An arginine on a helix of the target, an adhesin, formed salt bridges with two acidic side chains of the starting antibody Fv.

Target sequence, possibly a single domain: MKTGDAESGWVHVQNRHFSGKANASQFSISEAEAKAILSSPDVSKIPINNTRSSYNKVTGQTYTLYERVITLDKNIGVDKFNGKPTNTITILTDKHGNLVTATPGRIK

Starting Fv: VH: QVQLVQSGAEVKKPGASVKVSCKGSGYTFIYSNMHWVRQAPGQRLEWIGEIYPATFDIRYNQKFKGRVTLTVDISASTAYMELSSLRSEDTAVYYCARENPVIPALEIWGQGTLVTVSS VL: DVVMTQSPLSLPVTPGEPASISCRSSQSVLSNKGYTYLNWYLQKPGQSPQLLIYGASNRASGVPDRFSGSGSGTDFTLKISRVEAEDVGVYYCMQDHYYQSTFGQGTKVEIK

Modelled complex:
């Protein structure tokens, strides 16, 4: 799976999950390490764990995002929902495989 | 150019609900948090909540938890704020505002939607 | 909740004179990455708010250099070096570090 471009998914991950804000889950690994994990070709081989869809009743169109979950051998961040370390990264992509976001922990 | 265009003014009775829409254009909708802020006549700006469209991750002002629902329609690049069990003190102008993905601030604001709650 | 307290709440000015607005937060809004989640907005009469300053001291695009922000931690100041007629309106500070984002009360700047 490809990392998104600098103005898109990866920039969002940087500014939200490497921000230090108390209101978001935070990676504890470096940006370089996170980017390497997300850029690995092996990510695209991980089975889709869930999908998230939005349906517009007026147009009849559906937009779908694809969730994958990576579990690592070490803690990689802090989950904002429980304040605890996590070894899990949740990745969302669009139908073309572009990175939309990656967050420590699970997405509710 | 980046724009946020909101739905038109609403007049509601106490106890009803209102749903305000906010359509974004000129940017990639899913990569920017959308905030909602209101302003009652003569009062300060009051933050209602935010939604991140990609994950549906939401923060609510505790004052509104249980009465406000934030949703998005990604395919239409539109955010919605629904406020239920309306009271006269909910009379306000409701704004949507896009957080810039690089600059952590509310850079682009909608034109505002006046919601009037009267019997 | 983090309370944002502005002073003064009303600030009559003569055009060409400086103006200074204070904002205090009840808790530090400096992140452990060194970024200060303190922003300033101006709402001109009849308009939507507009961003002036982000990160306590950075001017937003298109904002004249007569506007400057300073401060850290809990105490912040917005200065206008020479007030112009177009600068009238209500100025708000806002923090976006904690789970509940909060605005100050606003400072109404008007020509006396």
């Amino acid at each position: 799976m490809k990392t998104g471009d600098a103005e898109s998914g990866w920039v969002h991950v940087q500014n939200r999950h490497f921000s230090g804000k108390a209101n978001a889950s935070q990676f504890s690994i470096s940006e370089a390490e996170a980017k390497a994990i997300l850029s690995s070709p092996d990510v695209s081989k991980i089975p889709i764990n869930n999908t998230r869809s939005s349906y517009n009743k007026v147009t009849g169109q559906t937009y779908t995002l694809y969730e994958r979950v990576i579990t690592l051998d070490k803690n990689i961040g802090v989950d904002k929902f429980n304040g605890k370390p996590t070894n899990t990264i949740t990745i969302l992509t669009d139908k073309h495989g572009n990175l939309v976001t990656a967050t420590p922990g699970r997405i509710k | 150019q980046v724009q946020l265009v909101q739905s038109g003014a609403e007049v509601k009775k106490p106890g009803a609900s209102v749903k305000v829409s906010c359509k974004g254009s000129g940017y990639t909708f899913i990569y920017s948090n959308m905030h909602w802020v209101r302003q009652a006549p003569g009062q300060r700006l009051e933050w209602i909540g935010e939604i991140y469209p990609a994950t549906f991750d939401i923060r609510y002002n505790q004052k509104f938890k249980g009465r406000v629902t934030l949703t998005v329609d990604i395919s239409a690049s539109t955010a919605y704020m629904e406020l239920s069990s309306l009271r006269s003190e909910d009379t306000a102008v409701y704004y949507c505002a896009r957080e810039n993905p690089v600059i952590p601030a509310l850079e682009i604001w909608g034109q505002g939607t006046l919601v009037t709650v009267s019997s | 909740d983090v309370v944002m307290t502005q002073s003064p709440l009303s600030l009559p000015v003569t055009p060409g004179e400086p103006a200074s607005i204070s904002c205090r937060s009840s808790q530090s809004v400096l992140s452990n990455k060194g970024y200060t989640y303190l922003n300033w907005y101006l709402q001109k009469p009849g308009q939507s708010p507009q961003l002036l300053i982000y990160g306590a001291s950075n001017r937003a695009s298109g904002v004249p250099d007569r506007f400057s922000g300073s401060g850290s931690g809990t105490d912040f100041t917005l200065k206008i070096s020479r007030v112009e007629a177009e600068d009238v309106g209500v100025y708000y500070c806002m923090q976006d570090h904690y789970y509940q984002s909060t605005f100050g009360q606003g400072t109404k700047v008007e020509i006396k």

Binder residues are marked HC (heavy chain) or LC (light chain), and unmarked residues belong to the target. Numbering is sequential along each chain. All structures and effects were computed, and none was measured experimentally. Each mutant was made from and compared with the incumbent, the best design up to that point.

## Mutant 1

The first mutant had valine in place of HC Ile30, tryptophan in place of HC Tyr31, threonine in place of HC Pro101 and glutamine in place of LC Asp96. The predicted effect was negative. HC Ile30 and HC Tyr31 had rested against Val100, the HC Pro101 backbone had hydrogen-bonded to Asn15, and LC Asp96 had formed a salt bridge with Lys21. The mutant could not be placed reliably on the target, so which contacts survived was unknown.

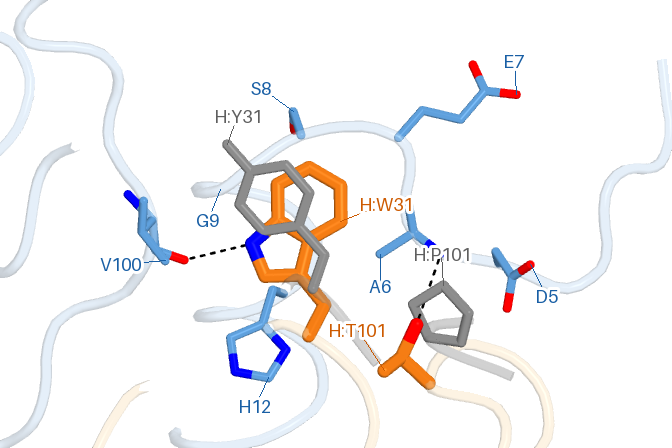
Tryptophan in place of HC Tyr31 and threonine in place of HC Pro101 are shown with Ser8, Gly9, His12 and Val100 (old side chains gray, new orange, target blue). Each close-up shows one of several predicted models, with close polar atoms joined by dashes; a bond that most other predictions lack is treated as absent in the text.

## Mutant 2

Serine in place of HC Asp57 and aspartate in place of LC Ser31 had a large negative predicted effect. HC Asp57 had bridged Arg16, the helical arginine, and Lys80, while LC Ser31 had lain against Gly20. No dependable model emerged, but removing an acid from between two basic residues was a plausible cost.

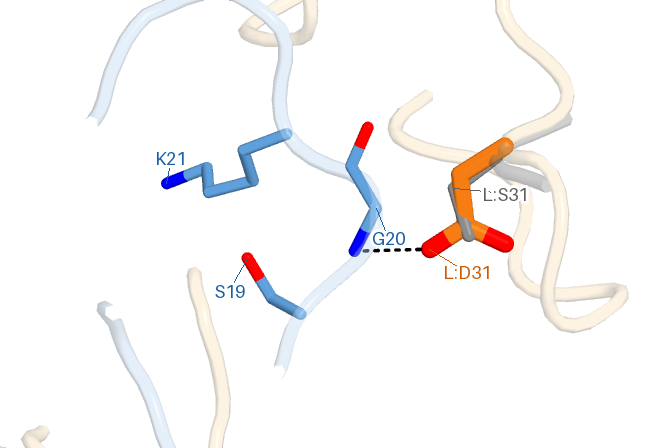
Aspartate in place of LC Ser31 is shown with Ser19, Gly20 and Lys21.

## Mutant 3

With asparagine in place of HC Tyr52 and phenylalanine in place of LC Ser31, the predicted effect was strongly negative. The tyrosine had hydrogen-bonded to His12 and contacted both it and Thr101. The new geometry was uncertain. Asparagine may have covered too little of that surface, or phenylalanine may have crowded Gly20.

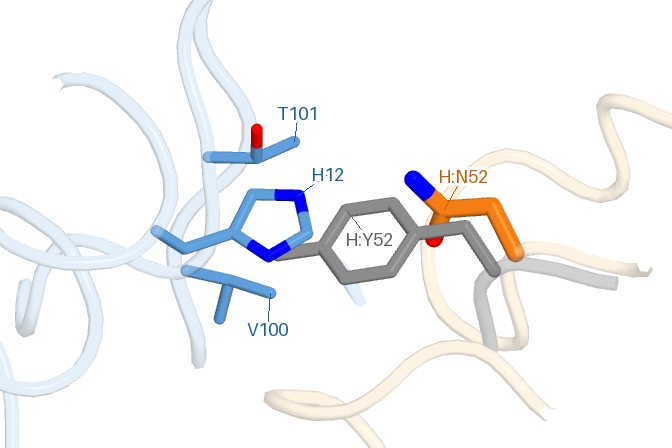
Asparagine in place of HC Tyr52 is shown with His12, Val100 and Thr101.

## Mutant 4

This mutant combined tryptophan in place of HC Phe56, glutamine in place of HC Asp57, tyrosine in place of LC Ser31 and isoleucine in place of LC Asp96. Its predicted effect was large and negative. It removed charges that had paired with Arg16, Lys80 and Lys21, and added bulk beside Arg52 and Gly20. Either could have mattered, but its position on the target was unresolved.

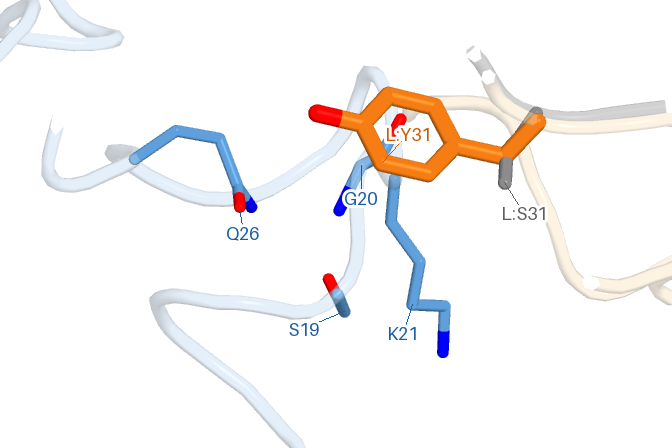
Tyrosine in place of LC Ser31 is overlaid on the incumbent's pose, with Ser19, Gly20, Lys21 and Gln26.

## Mutant 5

The predicted effect of lysine in place of LC Ser31 and phenylalanine in place of LC Tyr37 was negative. LC Tyr37 had leaned on Lys21 and hydrogen-bonded to the Ser19 backbone. Phenylalanine lacks the hydroxyl for that bond, and the added lysine may have repelled Lys21, although the model was too uncertain to confirm either explanation.

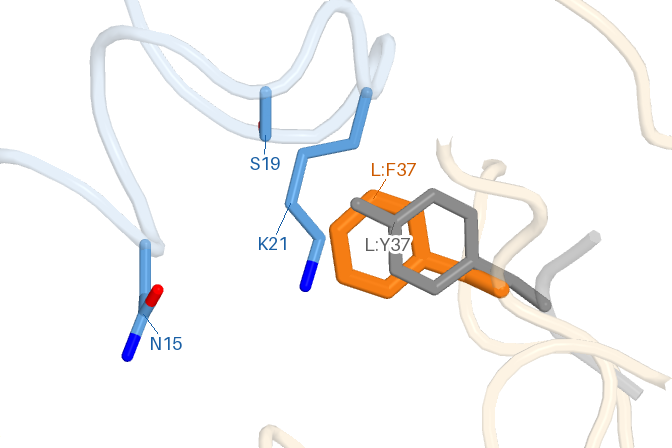
Phenylalanine in place of LC Tyr37 is shown with Asn15, Ser19 and Lys21.

## Mutant 6

Phenylalanine in place of HC Tyr52, glutamate in place of LC Lys33, aspartate in place of LC Tyr37 and valine in place of LC Tyr98 gave a strongly negative predicted effect. The three original LC residues had lined the target loop from Ser19 to Asn23, and HC Tyr52 had bonded to His12. Lost aromatic surface and hydrogen bonds may have contributed, but no new contacts could be assigned.

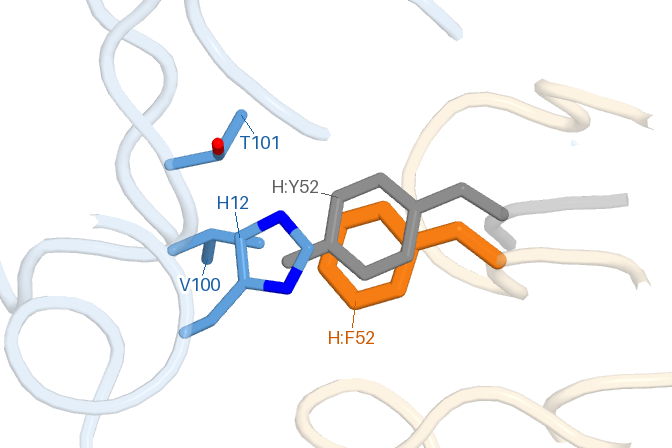
Phenylalanine in place of HC Tyr52 is shown with His12, Val100 and Thr101.

## Mutant 7

Isoleucine in place of HC Arg59 was paired with tyrosine in place of LC Asp96, and the predicted effect was negative. Both original residues had contacted Asn23, and the aspartate had also paired with Lys21. With no trustworthy arrangement for the mutant, the cause remained open.

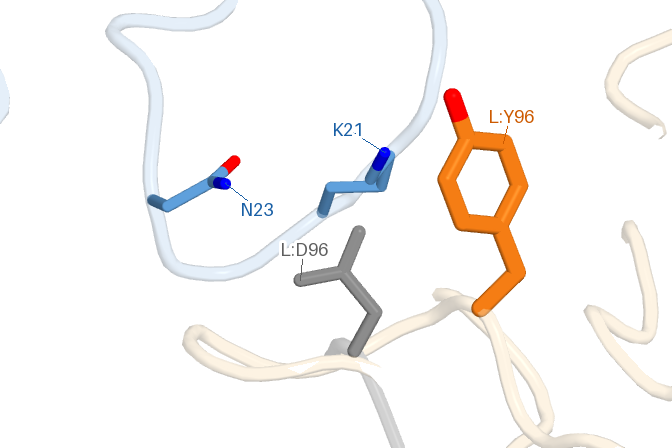
Tyrosine in place of LC Asp96 is shown with Lys21 and Asn23.

## Mutant 8

Alanine in place of HC Arg59 and glycine in place of LC Asp96 had a negative predicted effect, leaving the starting design as the incumbent. Placement was again unreliable. Since small and bulky replacements both fared poorly, lost polar interactions around Lys21 and Asn23 seemed a likelier cause than crowding alone.

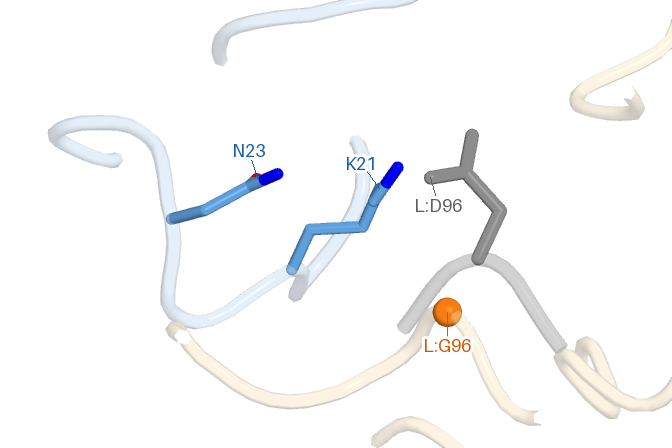
Glycine in place of LC Asp96 is shown with Lys21 and Asn23.

## Mutant 9

With glutamate in place of HC Asn33 and leucine in place of LC Tyr99, the predicted effect was positive, and this mutant became the incumbent. HC Asn33 had only grazed His12 and Arg16, whereas the longer, charged glutamate formed a salt bridge with Arg16. The leucine, like the tyrosine before it, made little contact. Elsewhere, HC Tyr52 settled against Arg16. The salt bridge was the likeliest contributor, although neither mutation was tested alone.

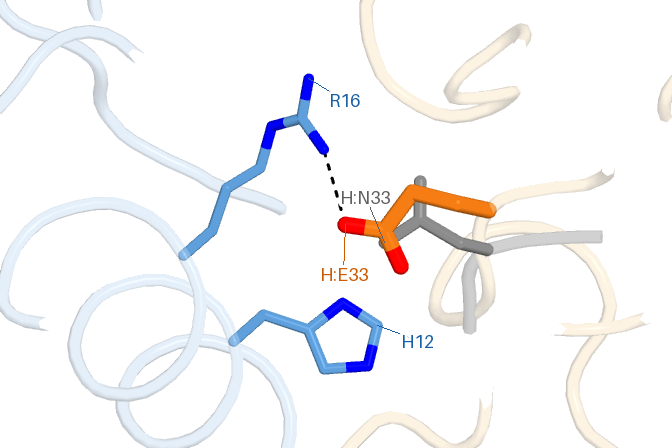
Glutamate in place of HC Asn33 is shown with His12 and Arg16.

## Mutant 10

This mutant carried glutamate in place of HC Thr55, asparagine in place of HC Pro101, arginine in place of LC Lys33 and tyrosine in place of LC His97. The predicted effect was large and positive, and all four passed into the new incumbent.

HC Thr55 had touched Leu92 and Ile107. The glutamate instead formed a salt bridge with Arg16 and hydrogen bonds with His17 and Thr101, polar partners suited to a carboxylate. HC Asn101 kept the backbone bond to Asn15 and added a hydrogen bond to His12, while HC Tyr52 lost its own. LC Arg33 reached the Phe18 backbone with a new hydrogen bond. LC Tyr97 retained the main-chain pairing with Ala22 and Asn23 but lacked the histidine's additional bond to Ala22. The gain could not be assigned to any one mutation.

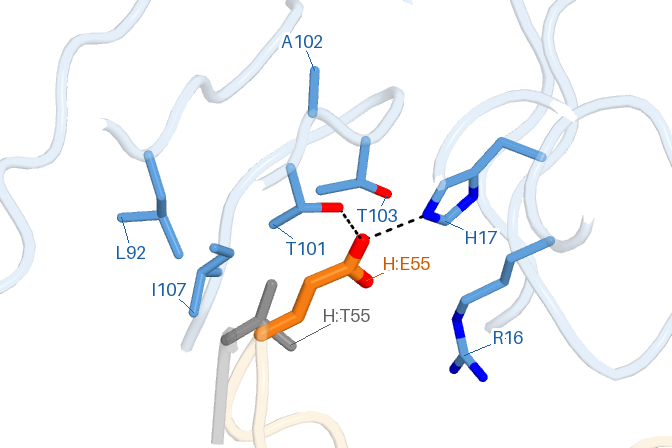
Glutamate in place of HC Thr55 is shown with Arg16, His17, Leu92, Thr101, Thr103 and Ile107.

## Mutant 11

Asparagine in place of LC Asp96 and histidine in place of LC Tyr97 had a positive predicted effect, and both were carried forward. The restored histidine regained its bond to the Ala22 backbone. LC Asp96 had by then been bonding to Asn23, with no salt bridge to Lys21, so its charge may have become dispensable. The similarly sized asparagine bonded to Lys21 through its backbone. HC Glu50 also exchanged its salt bridge with Arg16 for a hydrogen bond to Asn23. Either mutation could have supplied the benefit.

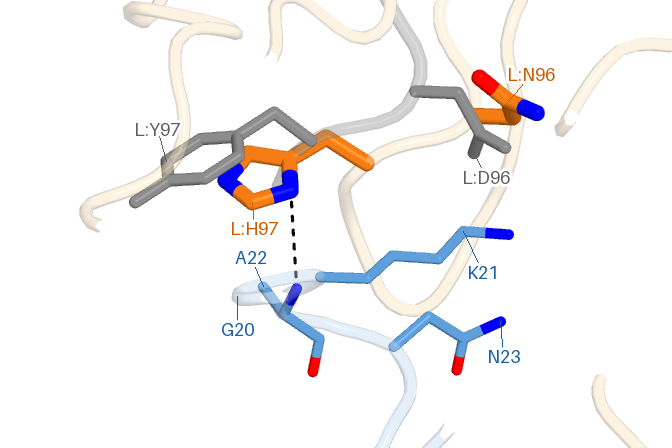
Histidine in place of LC Tyr97 and asparagine in place of LC Asp96 are shown with Gly20, Lys21, Ala22 and Asn23.

## Mutant 12

For glutamine in place of HC Tyr31 and asparagine in place of LC Ser31, the predicted effect was strongly negative. The tyrosine had covered His12 and Val100 and bonded to the Val100 backbone. Glutamine kept that bond and the His12 contact but lost the packing against Val100. LC Asn31 traded contact with Gly20 for a bond to the Ser19 backbone. Added hydrogen bonds apparently did not make up for close packing.

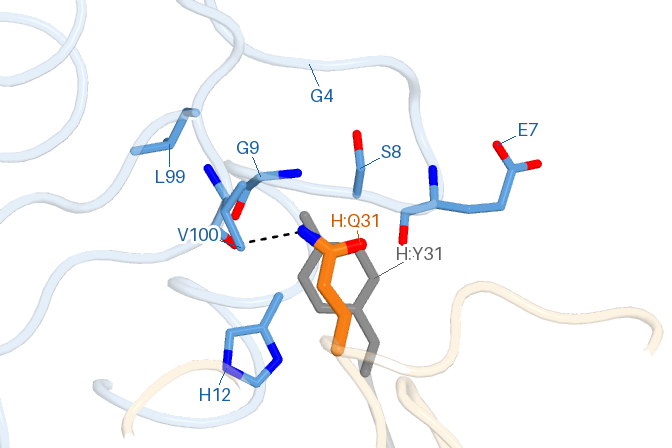
Glutamine in place of HC Tyr31 is shown with Ser8, Gly9, His12, Leu99 and Val100.

## Mutant 13

Threonine in place of HC Tyr31 and histidine in place of LC Ser31 produced a large negative predicted effect. The complex could not be modelled with confidence. As before, the result was consistent with a preference for tyrosine against His12 and Val100, for a small residue beside Gly20, or both.

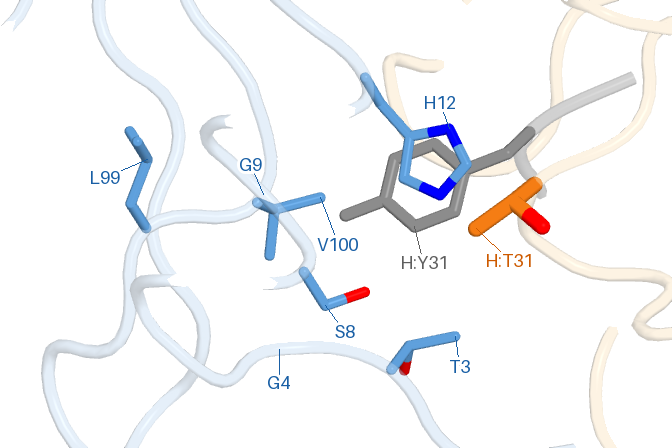
Threonine in place of HC Tyr31 is overlaid on the incumbent's pose, with Ser8, Gly9, His12 and Val100.

## Mutant 14

The predicted effect of glutamine in place of HC Glu33 and asparagine in place of LC Leu99 was negative. In the incumbent, HC Glu33 had formed salt bridges with both Arg16 and Lys21, and LC Leu99 had come to rest against Asn23 and Lys80. Both replacements made only marginal contact. Because glutamine keeps the shape of glutamate, the result suggested a role for the charge, though losing the leucine may also have counted.

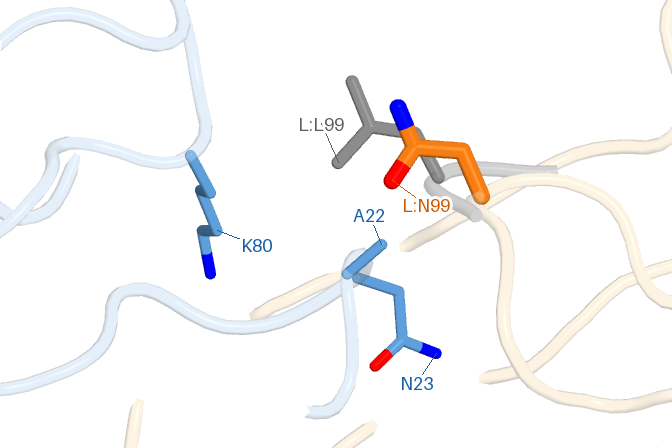
Asparagine in place of LC Leu99 is shown with Ala22, Asn23 and Lys80.

## Mutant 15

Serine in place of HC Phe29 came with glutamate in place of each of HC Asp57, HC Asn101 and LC Tyr37. The predicted effect was strongly negative. HC position 29 had no stable target contact before or after. HC Glu57 kept the bridges to Arg16 and Lys80, but HC Glu101 lost the asparagine's contacts with Asn15 and Arg16. LC Glu37 replaced packing against Lys21 with a salt bridge, while HC Glu33 lost its bridge to that lysine. The acids may have competed, or removing the phenylalanine may have loosened its loop.

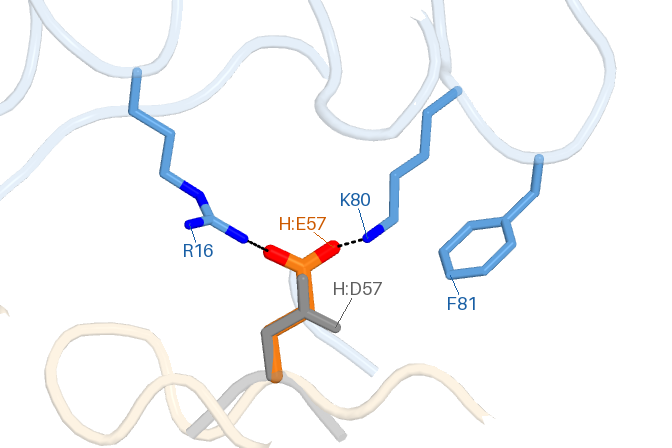
Glutamate in place of HC Asp57 is shown with Arg16, Lys80 and Phe81.

## The best design and what the predictions favored

Mutant 11 ranked best overall, far above the start, and its predicted interface was well defined. It differed from the start by HC Glu33, HC Glu55, HC Asn101, LC Arg33, LC Asn96 and LC Leu99.

Final Fv: VH: QVQLVQSGAEVKKPGASVKVSCKGSGYTFIYSEMHWVRQAPGQRLEWIGEIYPAEFDIRYNQKFKGRVTLTVDISASTAYMELSSLRSEDTAVYYCARENNVIPALEIWGQGTLVTVSS VL: DVVMTQSPLSLPVTPGEPASISCRSSQSVLSNRGYTYLNWYLQKPGQSPQLLIYGASNRASGVPDRFSGSGSGTDFTLKISRVEAEDVGVYYCMQNHYLQSTFGQGTKVEIK

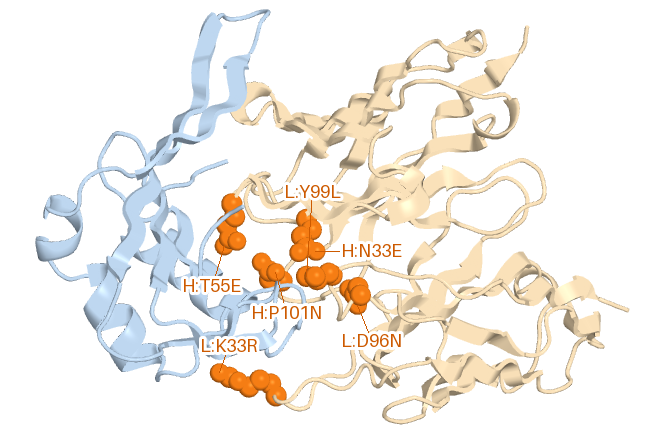
The whole final complex is shown with the target pale blue, the binder pale orange and side chains that differ from the start as orange spheres.

No mutation was tested alone, so preferences at single positions remained inferences. The predictions favored acidic side chains around the target's basic residues: HC Glu33, HC Glu55 and HC Asp57 at Arg16, HC Glu33 and HC Glu99 at Lys21, and HC Asp57 at Lys80. Aromatic residues accompanied them, with HC Tyr31 on His12 and Val100, HC Tyr52 on Arg16, HC Phe56 on the strand from Arg52 to Ser54, and LC Tyr37 on Lys21. Along the loop from Phe18 to Asn23, the favored design offered hydrogen bonds from LC Arg33, LC Asn96 and LC His97, a small LC Ser31 beside Gly20, and nonpolar packing from LC Leu99.

The predictions disfavored mutants that removed the charge of HC Glu33 or HC Asp57, enlarged LC Ser31, or replaced HC Tyr31, HC Tyr52, HC Arg59 or LC Tyr37. Added acids featured in better designs where they reached Arg16 with the surrounding aromatic packing intact, and in worse ones where they displaced residues already fitted against the target loop.